The target is a maltose/galactoside acetyltransferase domain-containing protein from Bacteroides.

Target sequence: MNIFGTYAYAYFKYLLLKDMDVLISFFRKKGICIGENCFIYSAICTPEPYLIIIKNNVTISVGVQLITHDNSVCKVLPNRTDAFGRIVIGNNSFIGAGSIILPGVTIGDNCIVAAGSIVTKSLGNNVVIGGNPAKIISTIDEYKDKISDKSFNVNGMTFVQKRNHILSSLDKLIQK

Starting minibinder, 63 residues: SSDEDELEAKVQQAFMVFVDVVAELQGVDEPDPDLVEKFDFDSPEGKEAAAVATAEIKRLLAQ

Here is the predicted structure of the unmutated complex.
């Protein structure tokens, strides 16, 4: 195994150079279909990379698992080893940290998958989903209305600038 | 270009420092591909190794 052809090296290089294209190129070389302007912060590891289709402007947070096979079928069907399923993540969609996407799931365009979700069934466009099993929580339009006055733009800020900016606007912090 | 090749070589040198630190923290004599392939950068060991490797790359880039 070439140590410089590993995910570990690609991730190290990404951190050092601050260039997401390093990771995206690595995943494309493994056979994953990835559109433009994507951010992928998870180690996508599958024997079937050709079953994963990530469209444009997708963000995948840390700790996400994209599962393309199910070996459990061999416990109930003689002479079978696996079921397989394609995973499709639609344009402009966000996959929250620690989520698990099962074989055969299509996530539509303009979707948000909440952190820690277990997505067991395909879902349409323009929805926020979450839970185990994941269910529709709201539309994107409802989410937009809910969060519009509880958000910041912190691009380009240093640690201290960001801290001071956030702490000066405590009324914009999310309450649960 | 030769500038890109030189940068890649320095990045590779820094990565080998990172791998050596991980091997040391895990009590093994030499790094191996399986150790590197399964490495968790967010672990306490990963963060410590990254800090050492960051110092080394800064040293290499100053030369």
């Amino acid at each position: 195994m070439n140590i410089f052809g590993t995910y570990a090296y690609a991730y190290f290089k990404y951190l050092l150079l601050k260039d997401m294209d390093v990771l995206i190129s690595f995943f494309r070389k493994k056979g994953i279909c990835i559109g433009e302007n994507c951010f992928i912060y998870s180690a996508i590891c599958t024997p079937e990379p050709y079953l994963i289709i990530i469209k444009n402007n997708v963000t995948i947070s840390v700790g996400v698992q994209l599962i393309t096979h199910d070996n459990s079928v061999c416990k109930v069907l003689p002479n079978r080893t696996d079921a397989f399923g394609r995973i499709v993540i639609g344009n402009n969609s966000f996959i929250g940290a620690g989520s698990i996407i099962l074989p055969g799931v299509t996530i539509g365009d303009n979707c948000i998958v909440a952190a820690g979700s277990i997505v067991t069934k395909s879902l349409g466009n323009n929805v926020v989903i979450g839970g185990n099993p994941a269910k529709i929580i709201s539309t994107i339009d409802e989410y937009k209305d809910k969060i519009s006055d509880k958000s910041f733009n912190v691009n380009g800020m240093t640690f201290v600038q960001k801290r001071n900016h956030i702490l000066s606007s405590l009324d914009k912090l999310i309450q649960k | 270009s030769s500038d890109e090749d030189e940068l890649e070589a320095k990045v590779q040198q820094a990565f080998m420092v990172f791998v050596d630190v991980v091997a040391e923290l895990q009590g093994v004599d030499e790094p191996d591909p399986d150790l590197v392939e399964k490495f968790d950068f967010d672990s306490p060991e990963g963060k410590e190794a990254a800090a050492v490797a960051t110092a080394e790359i800064k040293r290499l880039l100053a030369q």

Every structure here is predicted, and every effect reflects a model's rating of the interface rather than a measurement.

The first variant carries E8->F in the binder's first helix, where the glutamate hydrogen bonds to target Y9 and forms a salt bridge with target K13. By the model, it is far less likely to bind than the starting design, and no reliable pose emerges. A phenyl ring can make neither polar interaction, which probably accounts for the loss.

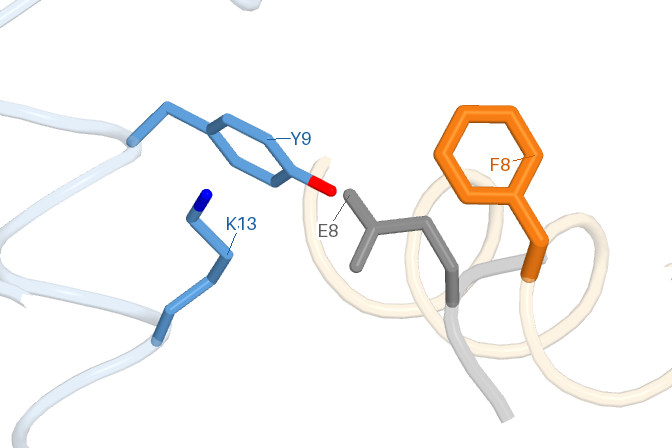
E8->F beside target Y9 and K13, with the old side chain in gray, the new one in orange and target residues in blue. The close-ups each come from a single predicted structure, whose polar contacts are dashed; the text goes by what most predictions agree on, which may be fewer bonds.

A50->L changes a residue in the binder's third helix that makes no consistent contact with the target. The swap is predicted to boost binding. Leucine reaches target F12 and L15, presumably covering hydrophobic surface that a methyl group leaves open. This variant becomes the parent sequence, the basis for further swaps and comparisons.

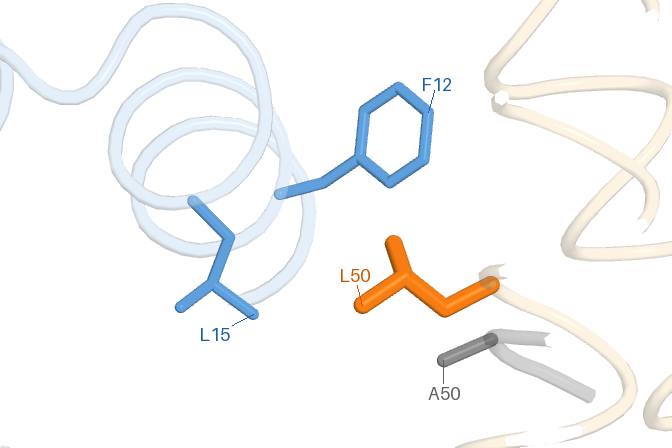
A50->L with target F12 and L15.

F15->V/F41->W alters two binder aromatics. F15, in the first helix, sits among target I3, F4, A8, Y9 and F12, while the loop residue F41 rests against target Y11, F12 and L15. The modelled interaction gets much weaker, and the binder cannot be placed with confidence. Valine may leave a cavity and tryptophan may crowd its site, but their effects cannot be separated here.

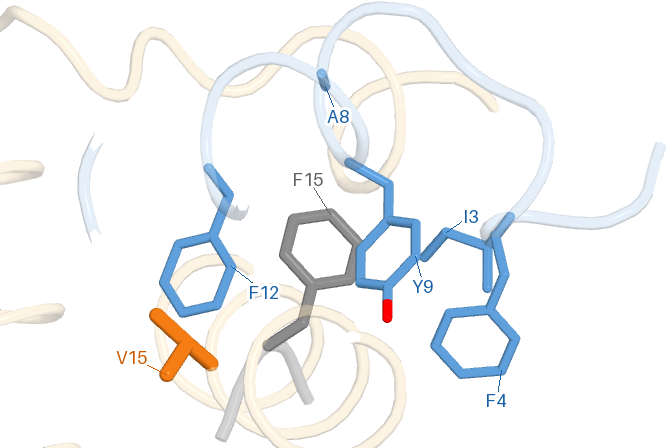
F15->V, laid onto the parent's pose, among target I3, F4, A8, Y9 and F12.

Next, L50->M replaces the leucine lying against target F12 and L15. This is expected to enhance affinity. Methionine keeps both partners and adds target L16, perhaps because its longer, unbranched chain can follow the surface of the target helix. M50 is carried forward.

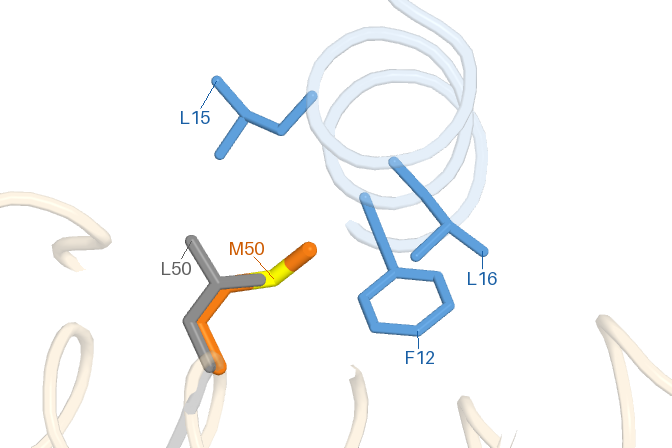
L50->M against target F12, L15 and L16.

In Q12->R/I57->F, the first-helix glutamine starts out against target F4 and Y9, and the third-helix isoleucine against target L16. The pair makes the design more likely to bind, by the model, and both swaps enter the parent sequence. R12 keeps the same neighbours, whereas F57 spans target L16 and L17. Binder T54 also settles onto target L16, while binder V19 and E37 lose their packing against target I3 and T6, respectively. The ring's wider reach is a plausible cause, though this variant alone cannot assign the credit.

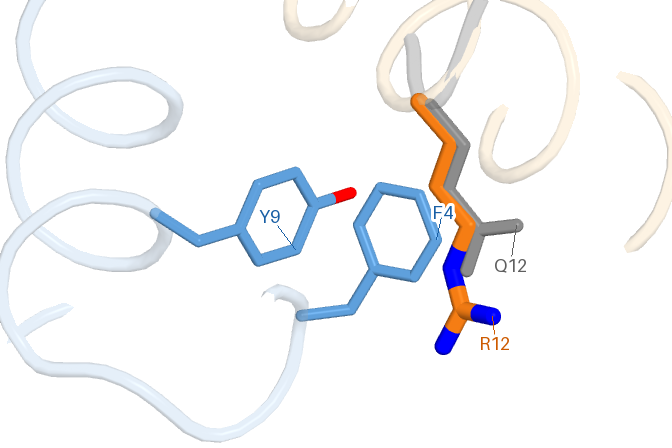
Q12->R next to target F4 and Y9.

M50->L puts leucine back where methionine touches target F12, L15 and L16. Predicted binding is essentially unchanged, although leucine now contacts only F12, and M50 stays. Methionine's earlier advantage seems to depend on context, possibly because binder T54 and F57 now cover target L16.

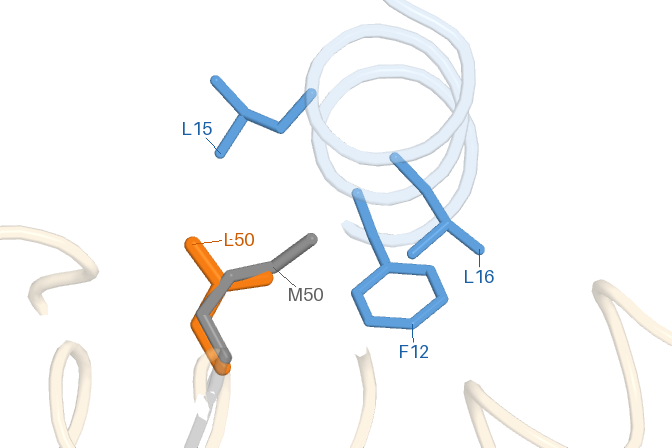
M50->L with target F12, L15 and L16.

R12->Q restores glutamine in place of the arginine lying on target F4 and Y9. The modelled interaction holds steady, with the same contacts. The parent sequence keeps R12, but its charge looks dispensable, which points to F57 as the source of the paired gain.

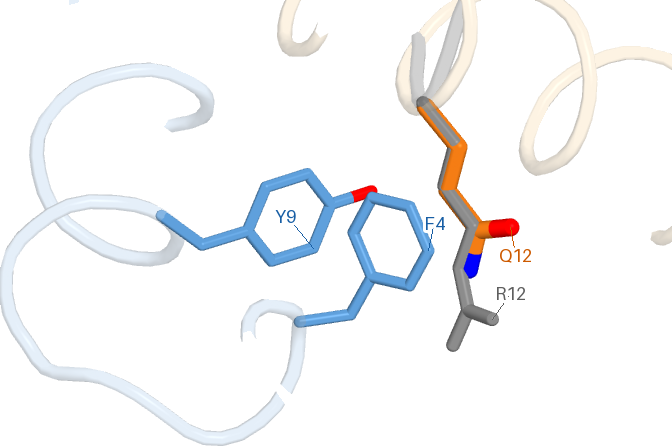
R12->Q beside target F4 and Y9.

With F15->D, an aspartate replaces the ring nestled among target I3, F4, A8, Y9 and F12. Expected affinity falls sharply, and the model finds no convincing pose. The likely cost is twofold: the ring's packing is lost, and a carboxylate would have to shed its water to enter a largely nonpolar site.

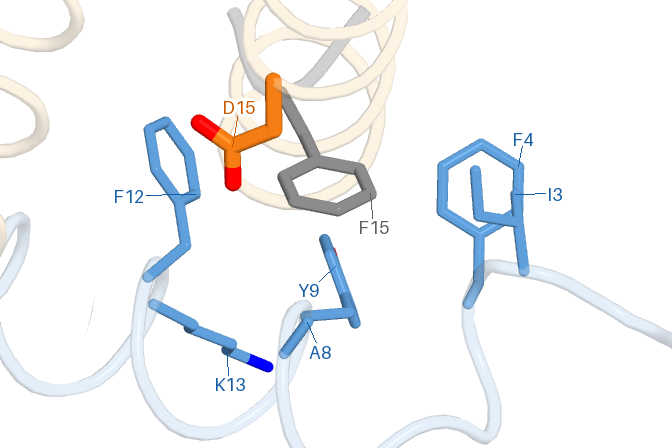
F15->D, superimposed on the parent's pose, with target I3, F4, A8, Y9, F12 and K13.

T54->M lengthens a third-helix side chain that leans on target L16. By the model, the variant is about as likely to bind as the parent sequence, which is retained. Methionine still touches just L16, so the extra length apparently buys nothing. Elsewhere, binder E37 trades its hydrogen bond to the backbone of target A8 for contact with target T6.

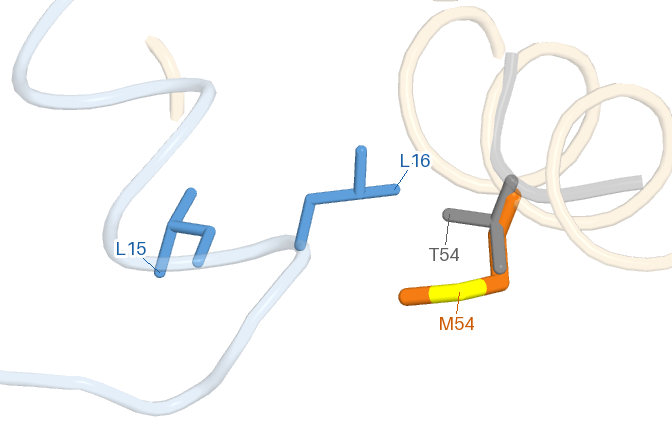
T54->M near target L15 and L16.

F15->I places a branched aliphatic residue where the phenylalanine meets target I3, F4, A8, Y9 and F12. The swap is predicted to diminish binding. Isoleucine holds I3, Y9 and F12 but misses F4 and A8. Binder V11 and V36 pick up target F12 and I3, respectively, and binder E37 loses its bond to the target A8 backbone. Hydrophobicity alone seems insufficient here, and the site probably needs the size and flat face of the ring.

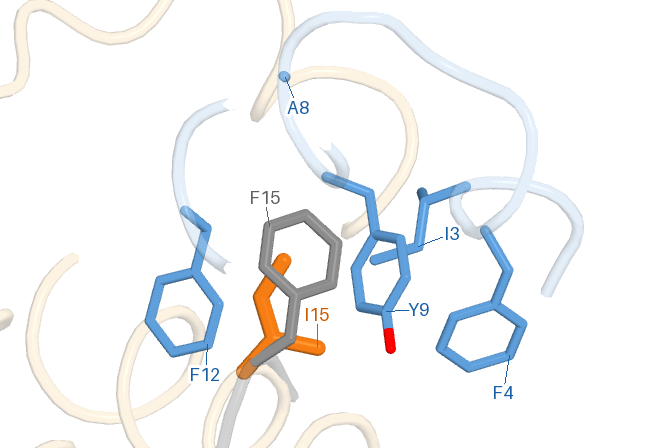
F15->I among target I3, F4, A8, Y9 and F12.

V11->I adds a carbon to a first-helix residue that touches target Y9, K13, L16 and L17. Expected affinity stays about level. Isoleucine keeps those partners and also reaches target F12, but other binder residues already surround that ring, so the addition may be redundant. V11 remains.

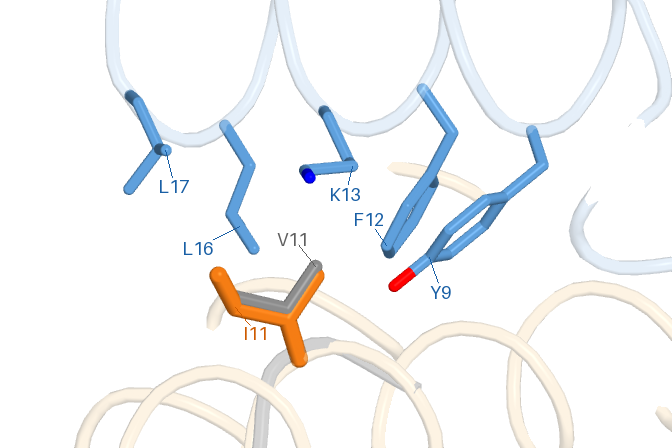
V11->I with target Y9, F12, K13, L16 and L17.

The swap F57->L replaces the ring spanning target L16 and L17. The modelled interaction weakens. Leucine reaches only L16, and binder M50 loses its own contact with that residue. Like the original isoleucine, leucine appears too short to cover this part of the target helix.

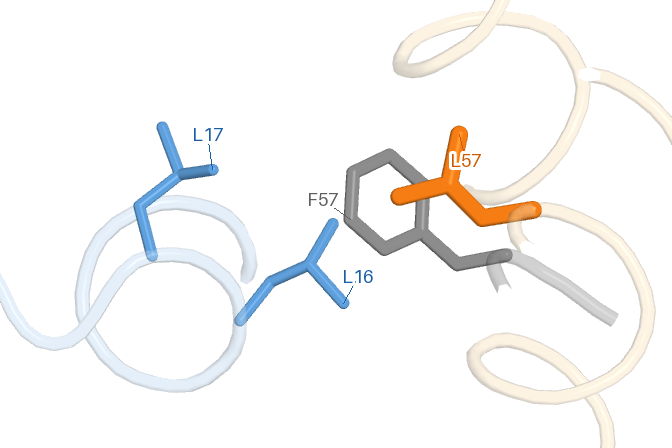
F57->L against target L16 and L17.

R12->S shortens the side chain that runs alongside target F4 and Y9. Predicted binding hardly moves, and R12 stays in the parent sequence. Serine still touches F4 and now hydrogen bonds to Y9. With arginine, glutamine and serine all faring alike, this position seems to care little about the length or charge of these polar side chains.

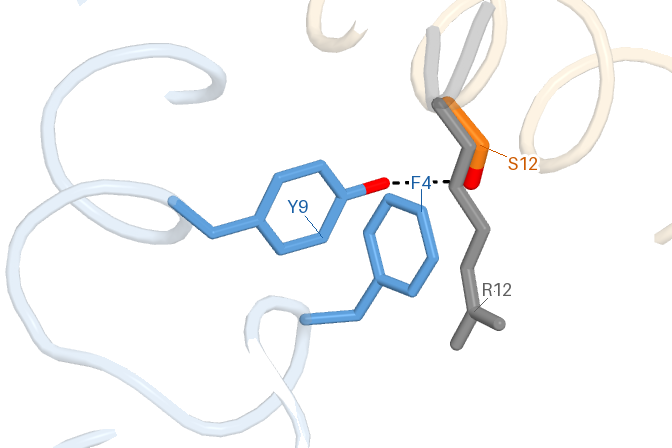
R12->S beside target F4 and Y9.

A53->Y/F57->L changes two third-helix residues, the alanine facing target F12 and the ring lying on target L16 and L17. This variant is much less likely to bind, by the model. Y53 still touches F12, but L57 has no stable partner, and binder M50 and T54 both come off target L16. Since the loss exceeds that from F57->L alone, the tyrosine probably adds to it, perhaps by propping the third helix away from the target.

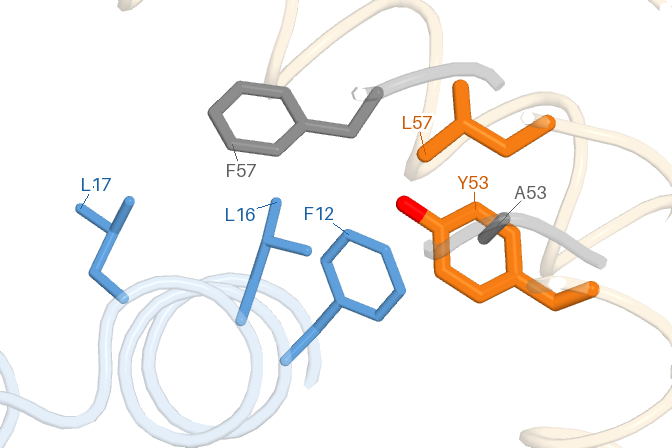
A53->Y/F57->L with target F12, L16 and L17.

Both swaps in E8->Q/A14->R fall in the first helix, where the glutamate pairs with target Y9 and K13 and the alanine sits against target F12. Together they are expected to reduce affinity greatly, and the binder's placement becomes uncertain. Glutamine cannot form the salt bridge, and arginine brings a long, charged chain to a spot that held only a methyl group. Either change could be responsible, or both.

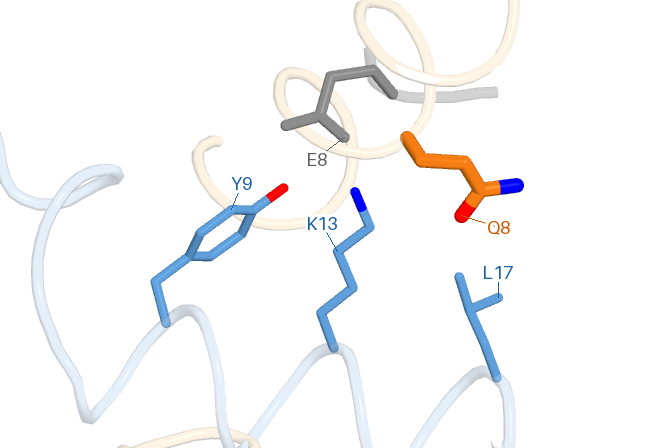
E8->Q, overlaid on the parent's pose, with target Y9, K13 and L17.

A14->M/E37->V replaces the same alanine on target F12, along with the second-helix glutamate that hydrogen bonds to the backbone of target Y7 and A8. The modelled interaction gets far weaker. M14 stays on F12, V37 only grazes A8, and binder T54 slips off target L16. Crowding by the methionine and loss of the backbone bonds are both candidate causes, which this pair alone cannot distinguish.

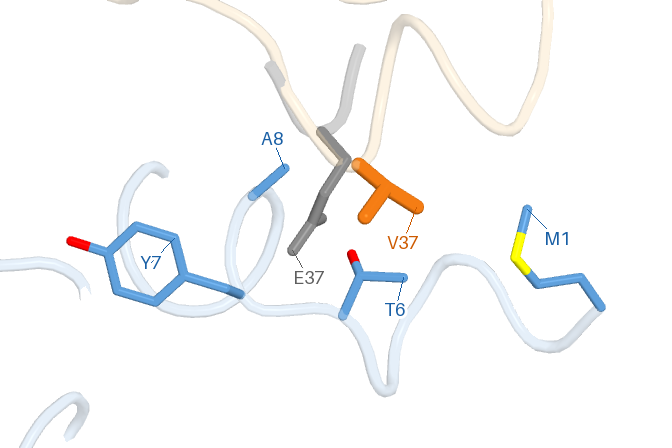
E37->V near target M1, T6, Y7 and A8.

E37->V on its own changes just the glutamate bonded to the backbone of target Y7 and A8. By the model, the chance of binding is much the same, and the parent sequence keeps E37. Valine gives up the hydrogen bonds and rests against target T6, so those bonds appear expendable. That implicates A14->M in the previous loss, probably because there is little room between the first helix and target F12.

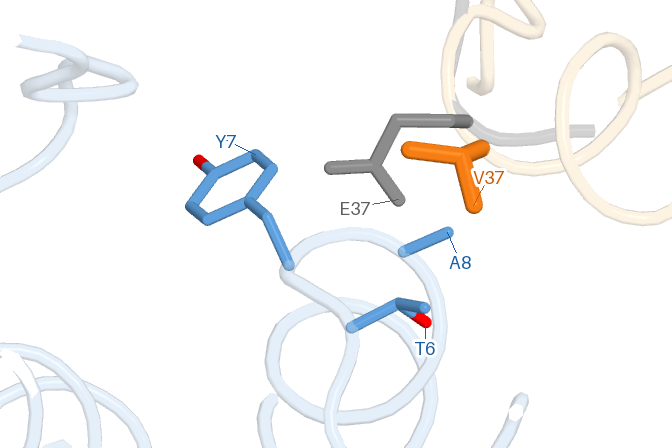
E37->V with target T6, Y7 and A8.

V11->A trims the valine that touches target Y9, K13, L16 and L17. The swap is expected to leave affinity about where it is, and V11 is kept. Alanine reaches only K13, while binder E8 gains packing against target Y9 and binder R12 gains a backbone hydrogen bond with that same tyrosine. These adjustments may offset the lost contacts, or the valine may simply contribute less than its many neighbours suggest.

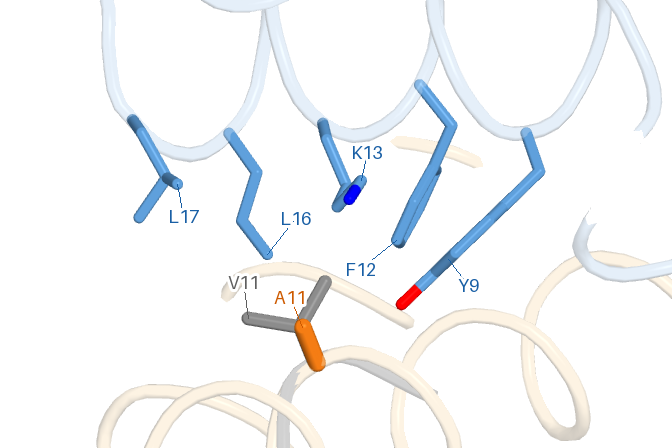
V11->A among target Y9, F12, K13, L16 and L17.

F18->T/V19->Y alters adjacent first-helix residues, a phenylalanine lying against target F12 and a valine that just brushes target I3. The pair is predicted to diminish binding. T18 hardly reaches F12, and Y19 finds no lasting partner. Binder V11 picks up target F12, and binder M16 and V36 pick up target I3, while binder E37 loses its bond to the target A8 backbone and binder T54 leaves target L16. Losing the contact between two aromatic rings is a reasonable explanation, though neither swap is tested alone.

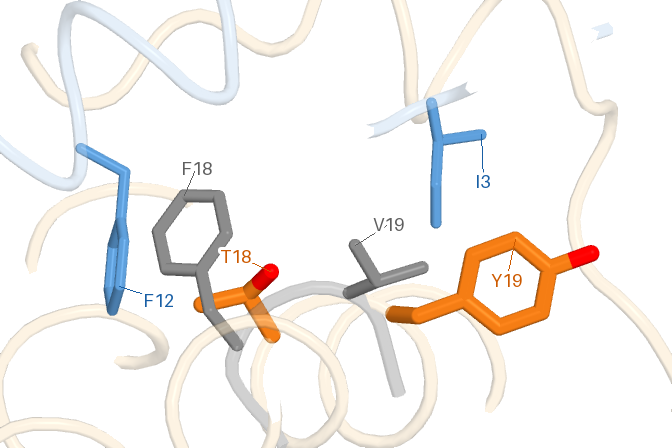
F18->T/V19->Y with target I3 and F12.

The best design in the series carries Q12->R/A50->M/I57->F relative to the start. By the model, it is far more likely to bind than the starting minibinder, and its interface is predicted with confidence.

Final sequence: SSDEDELEAKVRQAFMVFVDVVAELQGVDEPDPDLVEKFDFDSPEGKEAMAVATAEFKRLLAQ

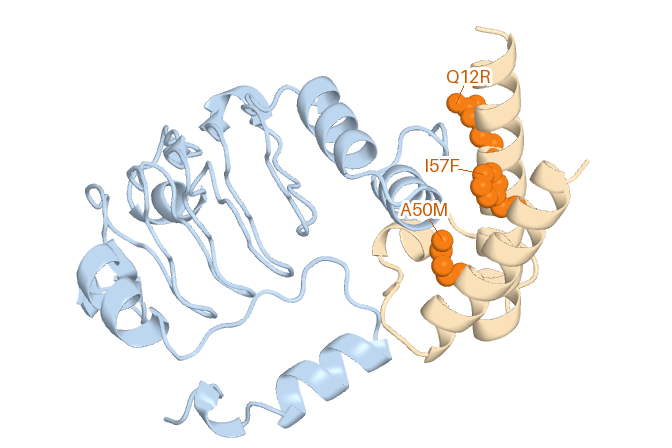
The whole final complex, with the target in pale blue, the binder in pale orange and the side chains that differ from the start as orange spheres.

The predictions favor a binder that covers the hydrophobic face of the target helix, centred on target F12 and extending to L15, L16 and L17. Binder position 15 does best with phenylalanine, which fills the site among target I3, F4, A8, Y9 and F12; isoleucine falls short there, and aspartate is far worse. On the binder's third helix, position 50 benefits from a sizeable nonpolar side chain, methionine or leucine, and position 57 from a phenylalanine that spans target L16 and L17. Binder E8 is worth keeping for its polar contacts with target Y9 and K13. The rings of binder F18 and F41 also look worth keeping, although that evidence comes only from paired swaps.

Binder positions 14 and 53 face target F12 and appear to need small side chains, since every variant that enlarges either alanine, always alongside another swap, is predicted to bind far more weakly. Positions 11, 12, 37 and 54 tolerate the single swaps tried, with no clear gain from any of them. What the predictions mainly disfavor is shrinking the interface aromatics, putting a charge in their nonpolar sites, giving up the glutamate opposite target K13, and adding bulk where the binder's helices already lie close against target F12.